A minibinder for an anti-sigma factor antagonist from Allokutzneria

A tryptophan on one of its helices is the most distinctive residue at the binding site of this target, an anti-sigma factor antagonist from Allokutzneria. The binder was a helical miniprotein of 79 residues. All structures and changes in binding described here were computed, not measured.

Target sequence: MSVDPLTVTARAEDDRWLVAFSGPVDLATRAPFTAALDRAAERGERAVVLDLTAVTFMGSTALWGLVRLHQRLREQNRDLRLVAAHDAVLLPLRVTGLDAEFAVTAP

Starting binder sequence: SEEEERKKNVRELAKEFRDSASRREIEQAISLFDFLLERAKKNVDFDDPKSVKAYLRIKREMSEVKRALLKILDEMSNQ

This is the structural model for those sequences.
Amino acid sequence: MSVDPLTVTARAEDDRWLVAFSGPVDLATRAPFTAALDRAAERGERAVVLDLTAVTFMGSTALWGLVRLHQRLREQNRDLRLVAAHDAVLLPLRVTGLDAEFAVTAP
Amino acid sequence: SEEEERKKNVRELAKEFRDSASRREIEQAISLFDFLLERAKKNVDFDDPKSVKAYLRIKREMSEVKRALLKILDEMSNQ
């Protein structure tokens, strides 16, 4: 059984750092996910926008990473927004109650 | 195998914590996993198979990572 890759693209747009993910975010793909979140935290834009619309699975380490990023950005007076539409992301967020903690918008 | 790869990934994540995290940071990670798992127990919709699948996956992964982190804390206490 092969592990599907996680692909990451990022760009600055106005005062936002936009990061788009495609593929699963799980234990096997945690390294590129974590690196992308760390890079976003090291940026200076007022808002970080994570486009999760092409994410096919979101595991516990992804949820932990998102909580930590949110805390870091809040300490920096910066905003975090998640763009999501599919159950692969929305169900883990709802089940953990994190949908009430994050700004989650449809694309 | 998929299970062997998952166990390897859990060990590698635990090693990352041991190599770069303080006892307090490991305790904070465990506390966050406990908090999220407890909320997931309350929020899961057992009448919705997709909700159950998401819950069981989260439960398995968080439990495996938490168990590995607790072992690290125990090792720290014995040194």

That tryptophan, the target's W64, lay against F17 in the binder's first helix and A29, L32 and F33 in its second. The second helix continued along the target's V67 and its R94 to L98 stretch, while the third met the target's F57, S60 and L91. In the first helix, the binder's N9 touched the target's L27, and L13 and E16 met the target's R30. Each candidate made a single change to the running best, which began as this starting design.

Candidate 1. E3D shortened an acidic residue at the start of the binder's first helix, where the glutamate had no steady contact with the target. The change was expected to leave affinity about intact, and it was not kept. The aspartate also made no lasting contact, so a swap that preserved the charge probably had little to disturb.

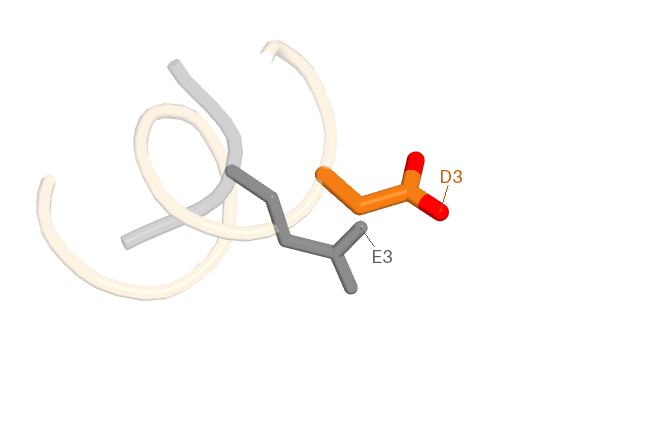
E3D, with the old side chain in gray and the new one in orange; target residues, blue in these close-ups, are too distant to be drawn here. The close-ups each come from a single predicted structure, whose polar contacts are dashed; the text goes by what most predictions agree on, which may be fewer bonds.

Candidate 2. V65I added a carbon to a side chain in the binder's third helix that had only grazed the target's L27. The binder bearing it was predicted to engage the target more tightly, and it became the running best. The isoleucine lightly touched the target's T61 as well as L27. The binder's E61 also settled against L27, while its I58 left the target's P92. The larger nonpolar group may have filled this edge of the interface better.

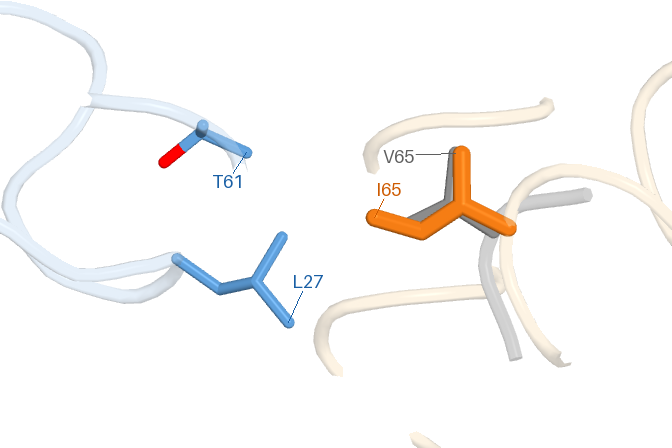
V65I beside the target's L27 and T61.

Candidate 3. S51D put an acid in the binder's third helix, where serine had brushed the target's L91 and V95. The computed binding was essentially unchanged, and the running best stood. The aspartate formed a salt bridge with the target's R94, while the binder's N43 stopped resting against V95. Exposed charges are already well solvated by water, which may be why pairing them brought no net gain.

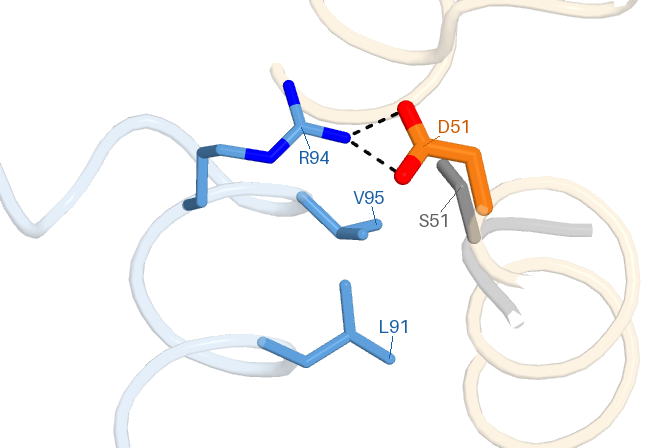
S51D with the target's L91, R94 and V95.

Candidate 4. L36V shortened a leucine in the binder's second helix that had nestled against the target's L63 and L98. In the prediction, this variant fell far below the running best and was dropped. The valine met the target's T96 instead of either leucine, although the binder's M62 picked up L63. Valine probably lacked the reach for this hydrophobic patch, and its branching next to the backbone also suits a helix less well.

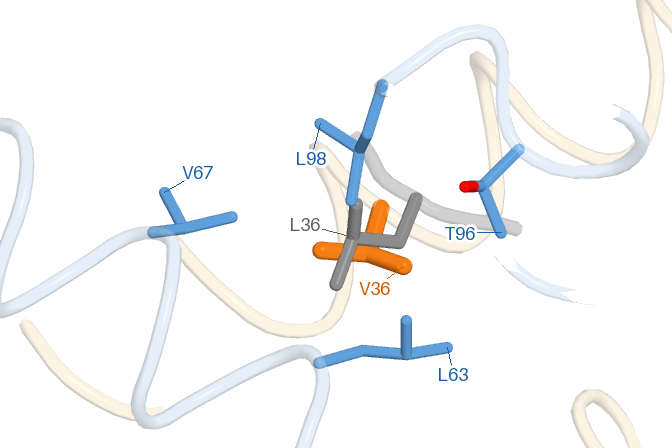
L36V among the target's L63, V67, T96 and L98.

Candidate 5. M62Q exchanged a methionine in the binder's third helix, which had rested on the target's S60, for a polar residue of similar length. The change was expected to lower affinity and was set aside. The glutamine only skimmed S60. The binder's R39 lost a salt bridge to the target's E101, though new contacts appeared, including a hydrogen bond from the backbone of the binder's I58 to S60. An amide was likely a poor substitute for a nonpolar side chain so near the target's L63.

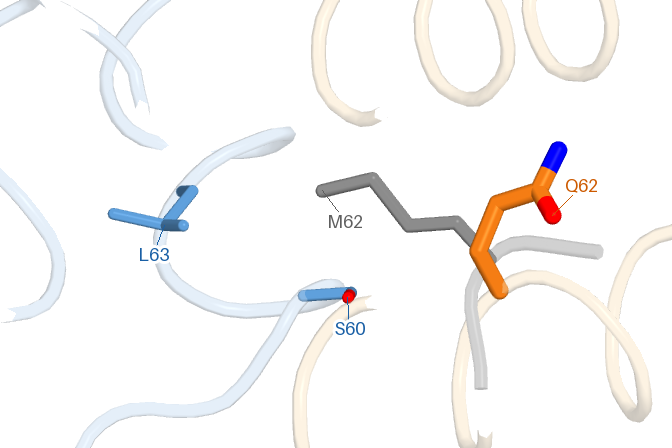
M62Q near the target's S60 and L63.

Candidate 6. N43Q lengthened an asparagine in the binder's second helix that had leaned on the target's V95 and hydrogen-bonded to its backbone. This binder was modelled as holding the target less tightly than the running best, so it was not kept. The glutamine lay against the target's V95 and G97 without that hydrogen bond. The longer, more flexible side chain seems to have given up a well-placed interaction without enough packing in return.

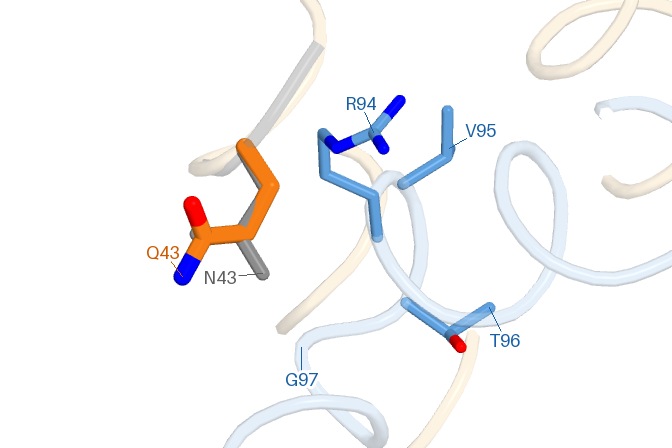
N43Q alongside the target's R94, V95, T96 and G97.

Candidate 7. E12D shortened a glutamate in the binder's first helix that had been in glancing contact with the target's R30. The predicted effect on binding was negligible, and the running best remained. The aspartate kept the same faint contact. Both acids offered a negative charge near the arginine and neither engaged it firmly, so length probably mattered little.

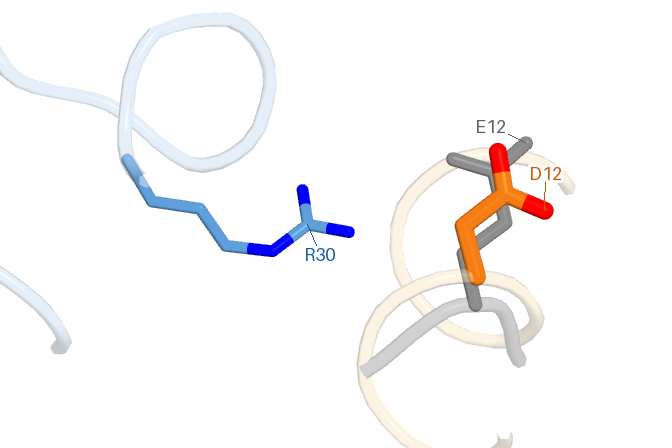
E12D near the target's R30.

Candidate 8. I65K placed a lysine in the binder's third helix, where isoleucine had lightly touched the target's L27 and T61. The variant's predicted binding greatly underperformed the running best, and it was discarded. The complex could not be modelled with confidence, so there were no reliable new contacts to interpret. One possibility is that a position suited to valine or isoleucine could not accommodate a long, charged side chain, however light its contacts had looked.

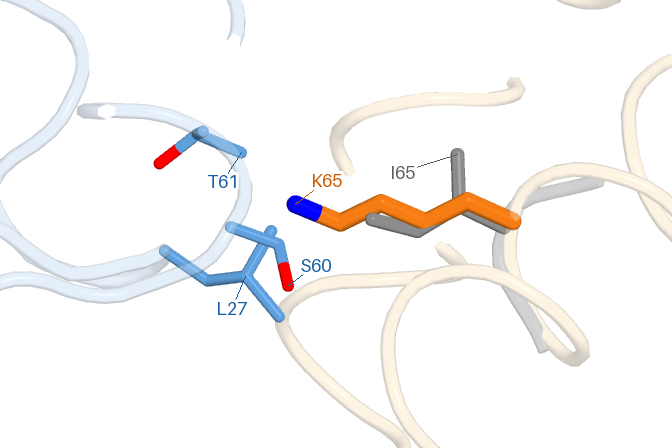
I65K, with the variant laid onto the earlier design's pose, beside the target's L27, S60 and T61.

Candidate 9. S51N returned to the serine in the binder's third helix that skirted the target's L91 and V95. Affinity was expected to stay about the same, and the serine was retained. Asparagine brushed the same residues. Elsewhere the binder's I58 regained the target's P92, while its N43 eased away from V95. As with aspartate, the result suggested a rim position with room for different small side chains.

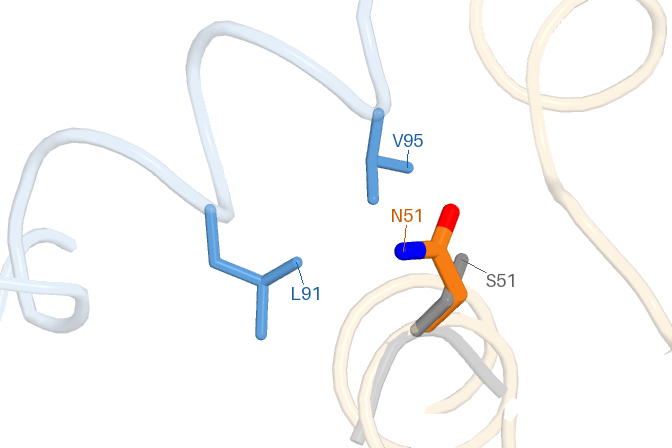
S51N next to the target's L91 and V95.

Candidate 10. N43H put a ring in the binder's second helix, in place of the asparagine that touched the target's V95 and bonded to its backbone. The binder was predicted to grip the target more tightly and became the running best. Histidine lost the hydrogen bond, as glutamine had, but spread over the target's V95, T96 and G97. Along the helix, the binder's L32 gained the target's R68, L36 gained W64, and R39 lay against T96. The flat, rigid ring may have covered this turn well enough to repay the lost bond and seat the helix more closely.

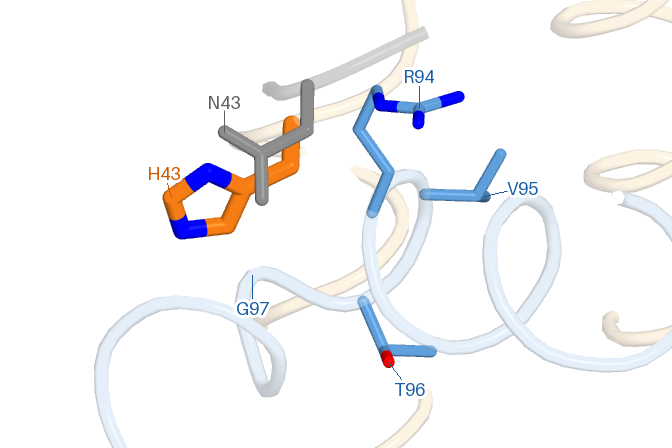
N43H alongside the target's R94, V95, T96 and G97.

Candidate 11. E5R reversed a charge early in the binder's first helix, where glutamate had just reached the target's V3. The computed result was a decrease in binding, and the change was rejected. Arginine made the same marginal contact, while the binder's L32 lost the target's R68 and its I58 gained P92. These contacts did not clearly explain the decline.

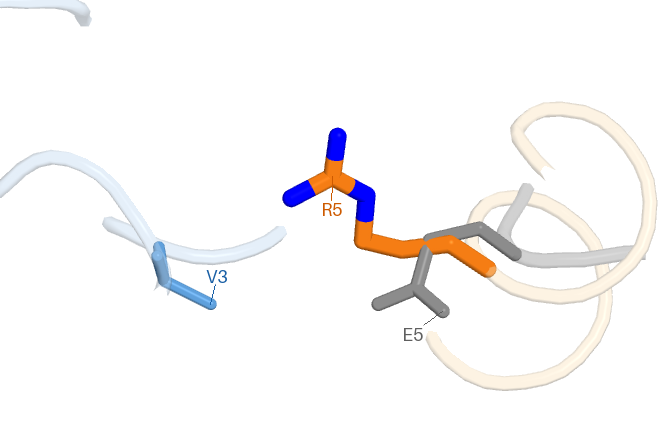
E5R near the target's V3.

Candidate 12. R39E reversed a charge in the binder's second helix. The arginine had hydrogen-bonded to the backbone of the target's T96 and G97, lain against T96 and E101, and formed a salt bridge with E101. The variant's modelled binding trailed the running best by a wide margin, so it was abandoned. Glutamate merely grazed the target's V95 and T96. The binder's L36 also lost the target's L63 and W64, and L32 lost R68. A negative charge facing E101 and nearby backbone carbonyls was probably repelled, loosening the helix.

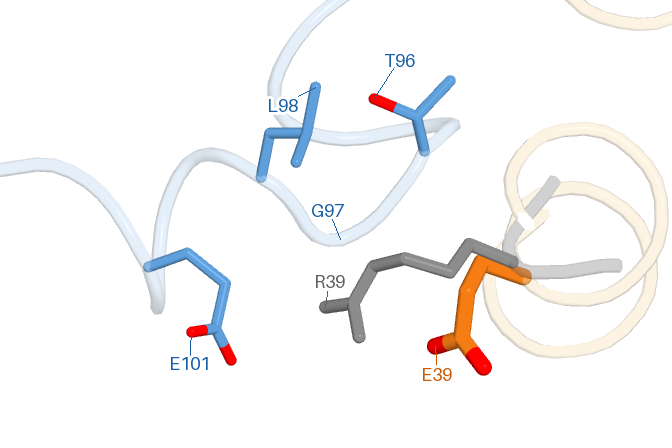
R39E with the target's T96, G97, L98 and E101.

Candidate 13. L32I moved the branch point of a side chain in the binder's second helix that sat against the target's W64, V67 and R68. The change was expected to raise affinity and was carried into the running best. Isoleucine kept the same partners, while the binder's L36, a turn away, added the target's V67 and T96. With size and hydrophobicity unchanged, the gain plausibly came from a shape that let this neighbor fit more snugly.

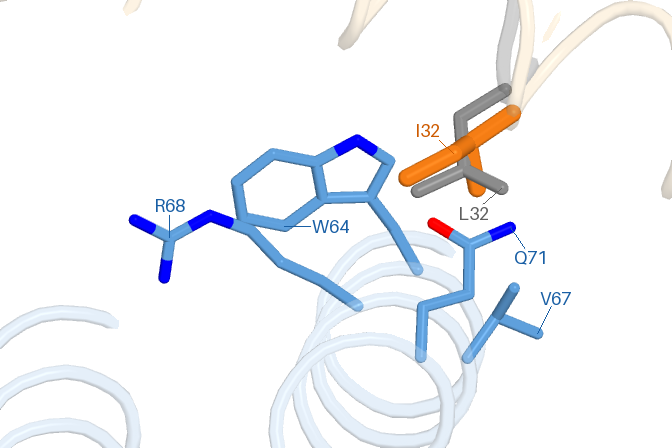
L32I among the target's W64, V67, R68 and Q71.

Candidate 14. I58T introduced a smaller, more polar residue in the binder's third helix, where isoleucine now rested against the target's L63. The binder was predicted to engage the target less tightly, and the isoleucine stayed. Threonine lost L63 and made only faint contact with the target's S60. Both residues branch next to the backbone, so the cost likely lay in the missing nonpolar bulk and the added hydroxyl.

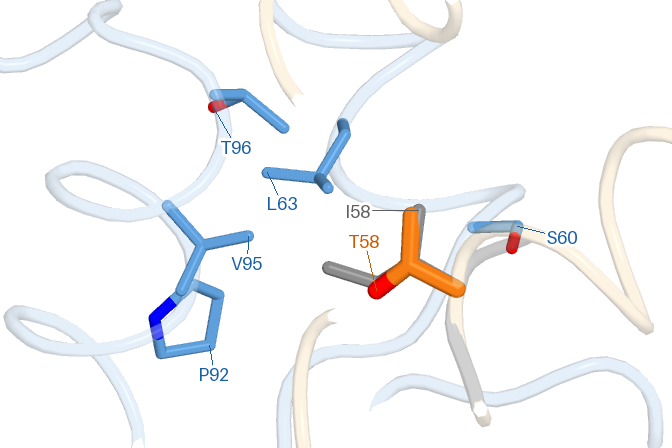
I58T with the target's S60, L63, P92, V95 and T96.

Candidate 15. S51A removed the hydroxyl from the serine in the binder's third helix, still in light contact with the target's L91 and V95. No clear change in binding was computed, and the running best was unaltered. Alanine touched the same residues just as lightly. The backbone of the binder's A29 gained a hydrogen bond to the target's W64, and the binder's A40 replaced R39 in resting against T96. With aspartate, asparagine and alanine all tolerated, the serine's hydroxyl appeared dispensable.

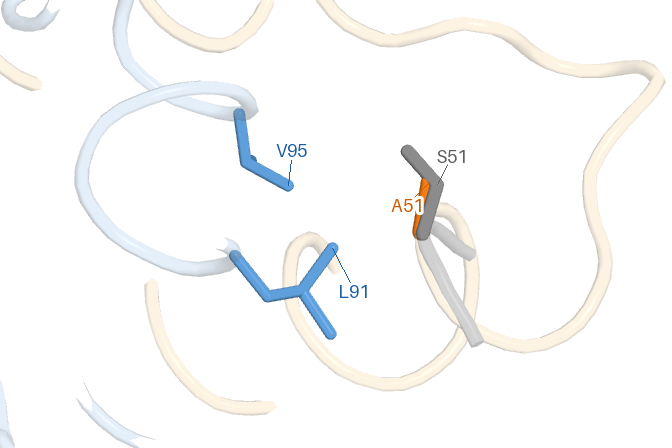
S51A next to the target's L91 and V95.

Candidate 16. R39S cut back the arginine in the binder's second helix that bonded to the backbone of the target's T96 and G97 and paired with E101. The variant's predicted binding paralleled the running best, and it was not adopted. Serine kept a hydrogen bond to the T96 backbone but lost the salt bridge, while the binder's F35 gained the target's L98 and A40 gained T96. This suggested that R39E had suffered more from adding an acid than from removing the arginine.

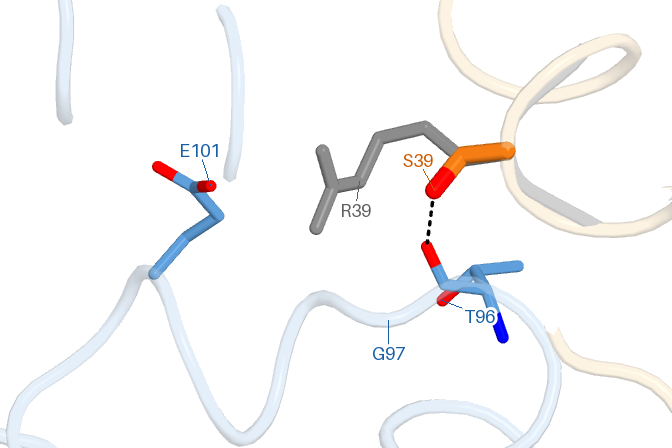
R39S with the target's T96, G97 and E101.

Candidate 17. K50D reversed a charge in the binder's third helix. The lysine, which had formed a salt bridge with the target's D87 in the starting design, now only brushed D87 and L91. The change was expected to leave affinity much as it was, and it was not kept. Aspartate retained a slight touch on L91, and the backbone of the binder's A29 hydrogen-bonded to the target's W64. Position 50 was probably too peripheral by now for its charge to matter.

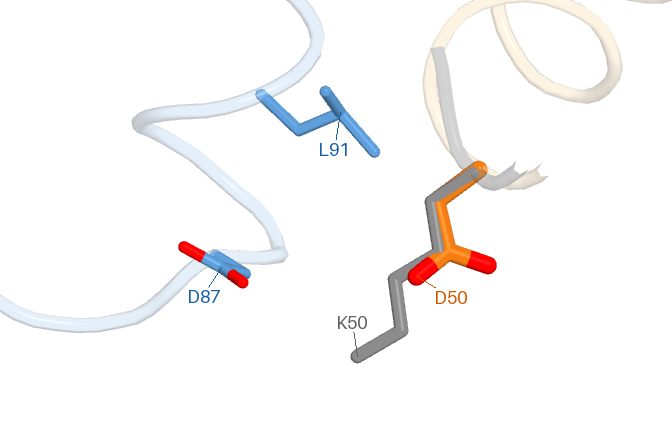
K50D near the target's D87 and L91.

The best design overall was that of candidate 13, which carried V65I, N43H and L32I. It was predicted to bind far better than the starting design, with a confidently modelled interface.

Final binder sequence: SEEEERKKNVRELAKEFRDSASRREIEQAISIFDFLLERAKKHVDFDDPKSVKAYLRIKREMSEIKRALLKILDEMSNQ

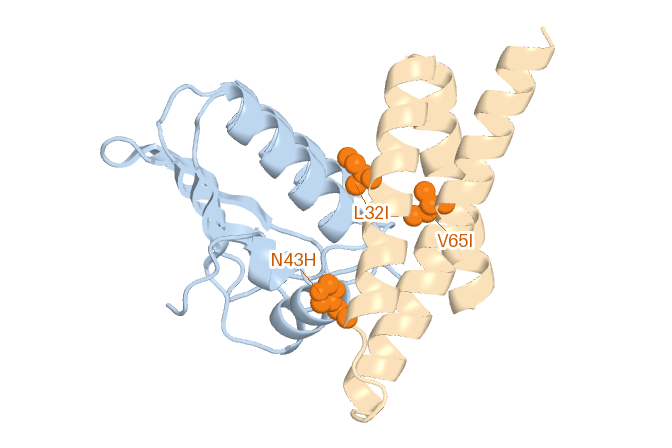
The whole final complex, with the target in pale blue, the binder in pale orange and the side chains that differ from the start as orange spheres.

The predictions favored a binder that covered the target's L63, W64, V67 and L98 with well-fitted nonpolar side chains. On the binder's second helix, that meant isoleucine at 32 and the reach of leucine at 36. On the third, it meant isoleucine at 58, methionine at 62 and isoleucine at 65, the last beside the target's L27. At the target's V95 to G97 turn, they favored a histidine ring at binder position 43 and a hydrogen-bond donor, arginine or serine, at 39. The final model also had the binder's A29 and F33 against W64, E16 paired with R30, and E61 hydrogen-bonded to S60, though none of these was varied.

Binder positions 3, 12, 50 and 51 tolerated the changes tried, and salt bridges at the rim brought little predicted benefit. The predictions argued against smaller or polar replacements for the nonpolar residues at 36, 58 and 62, glutamine at 43 and, for unclear reasons, arginine at 5. They weighed most heavily against valine at 36, lysine at 65 and an acid at 39 facing the target's E101.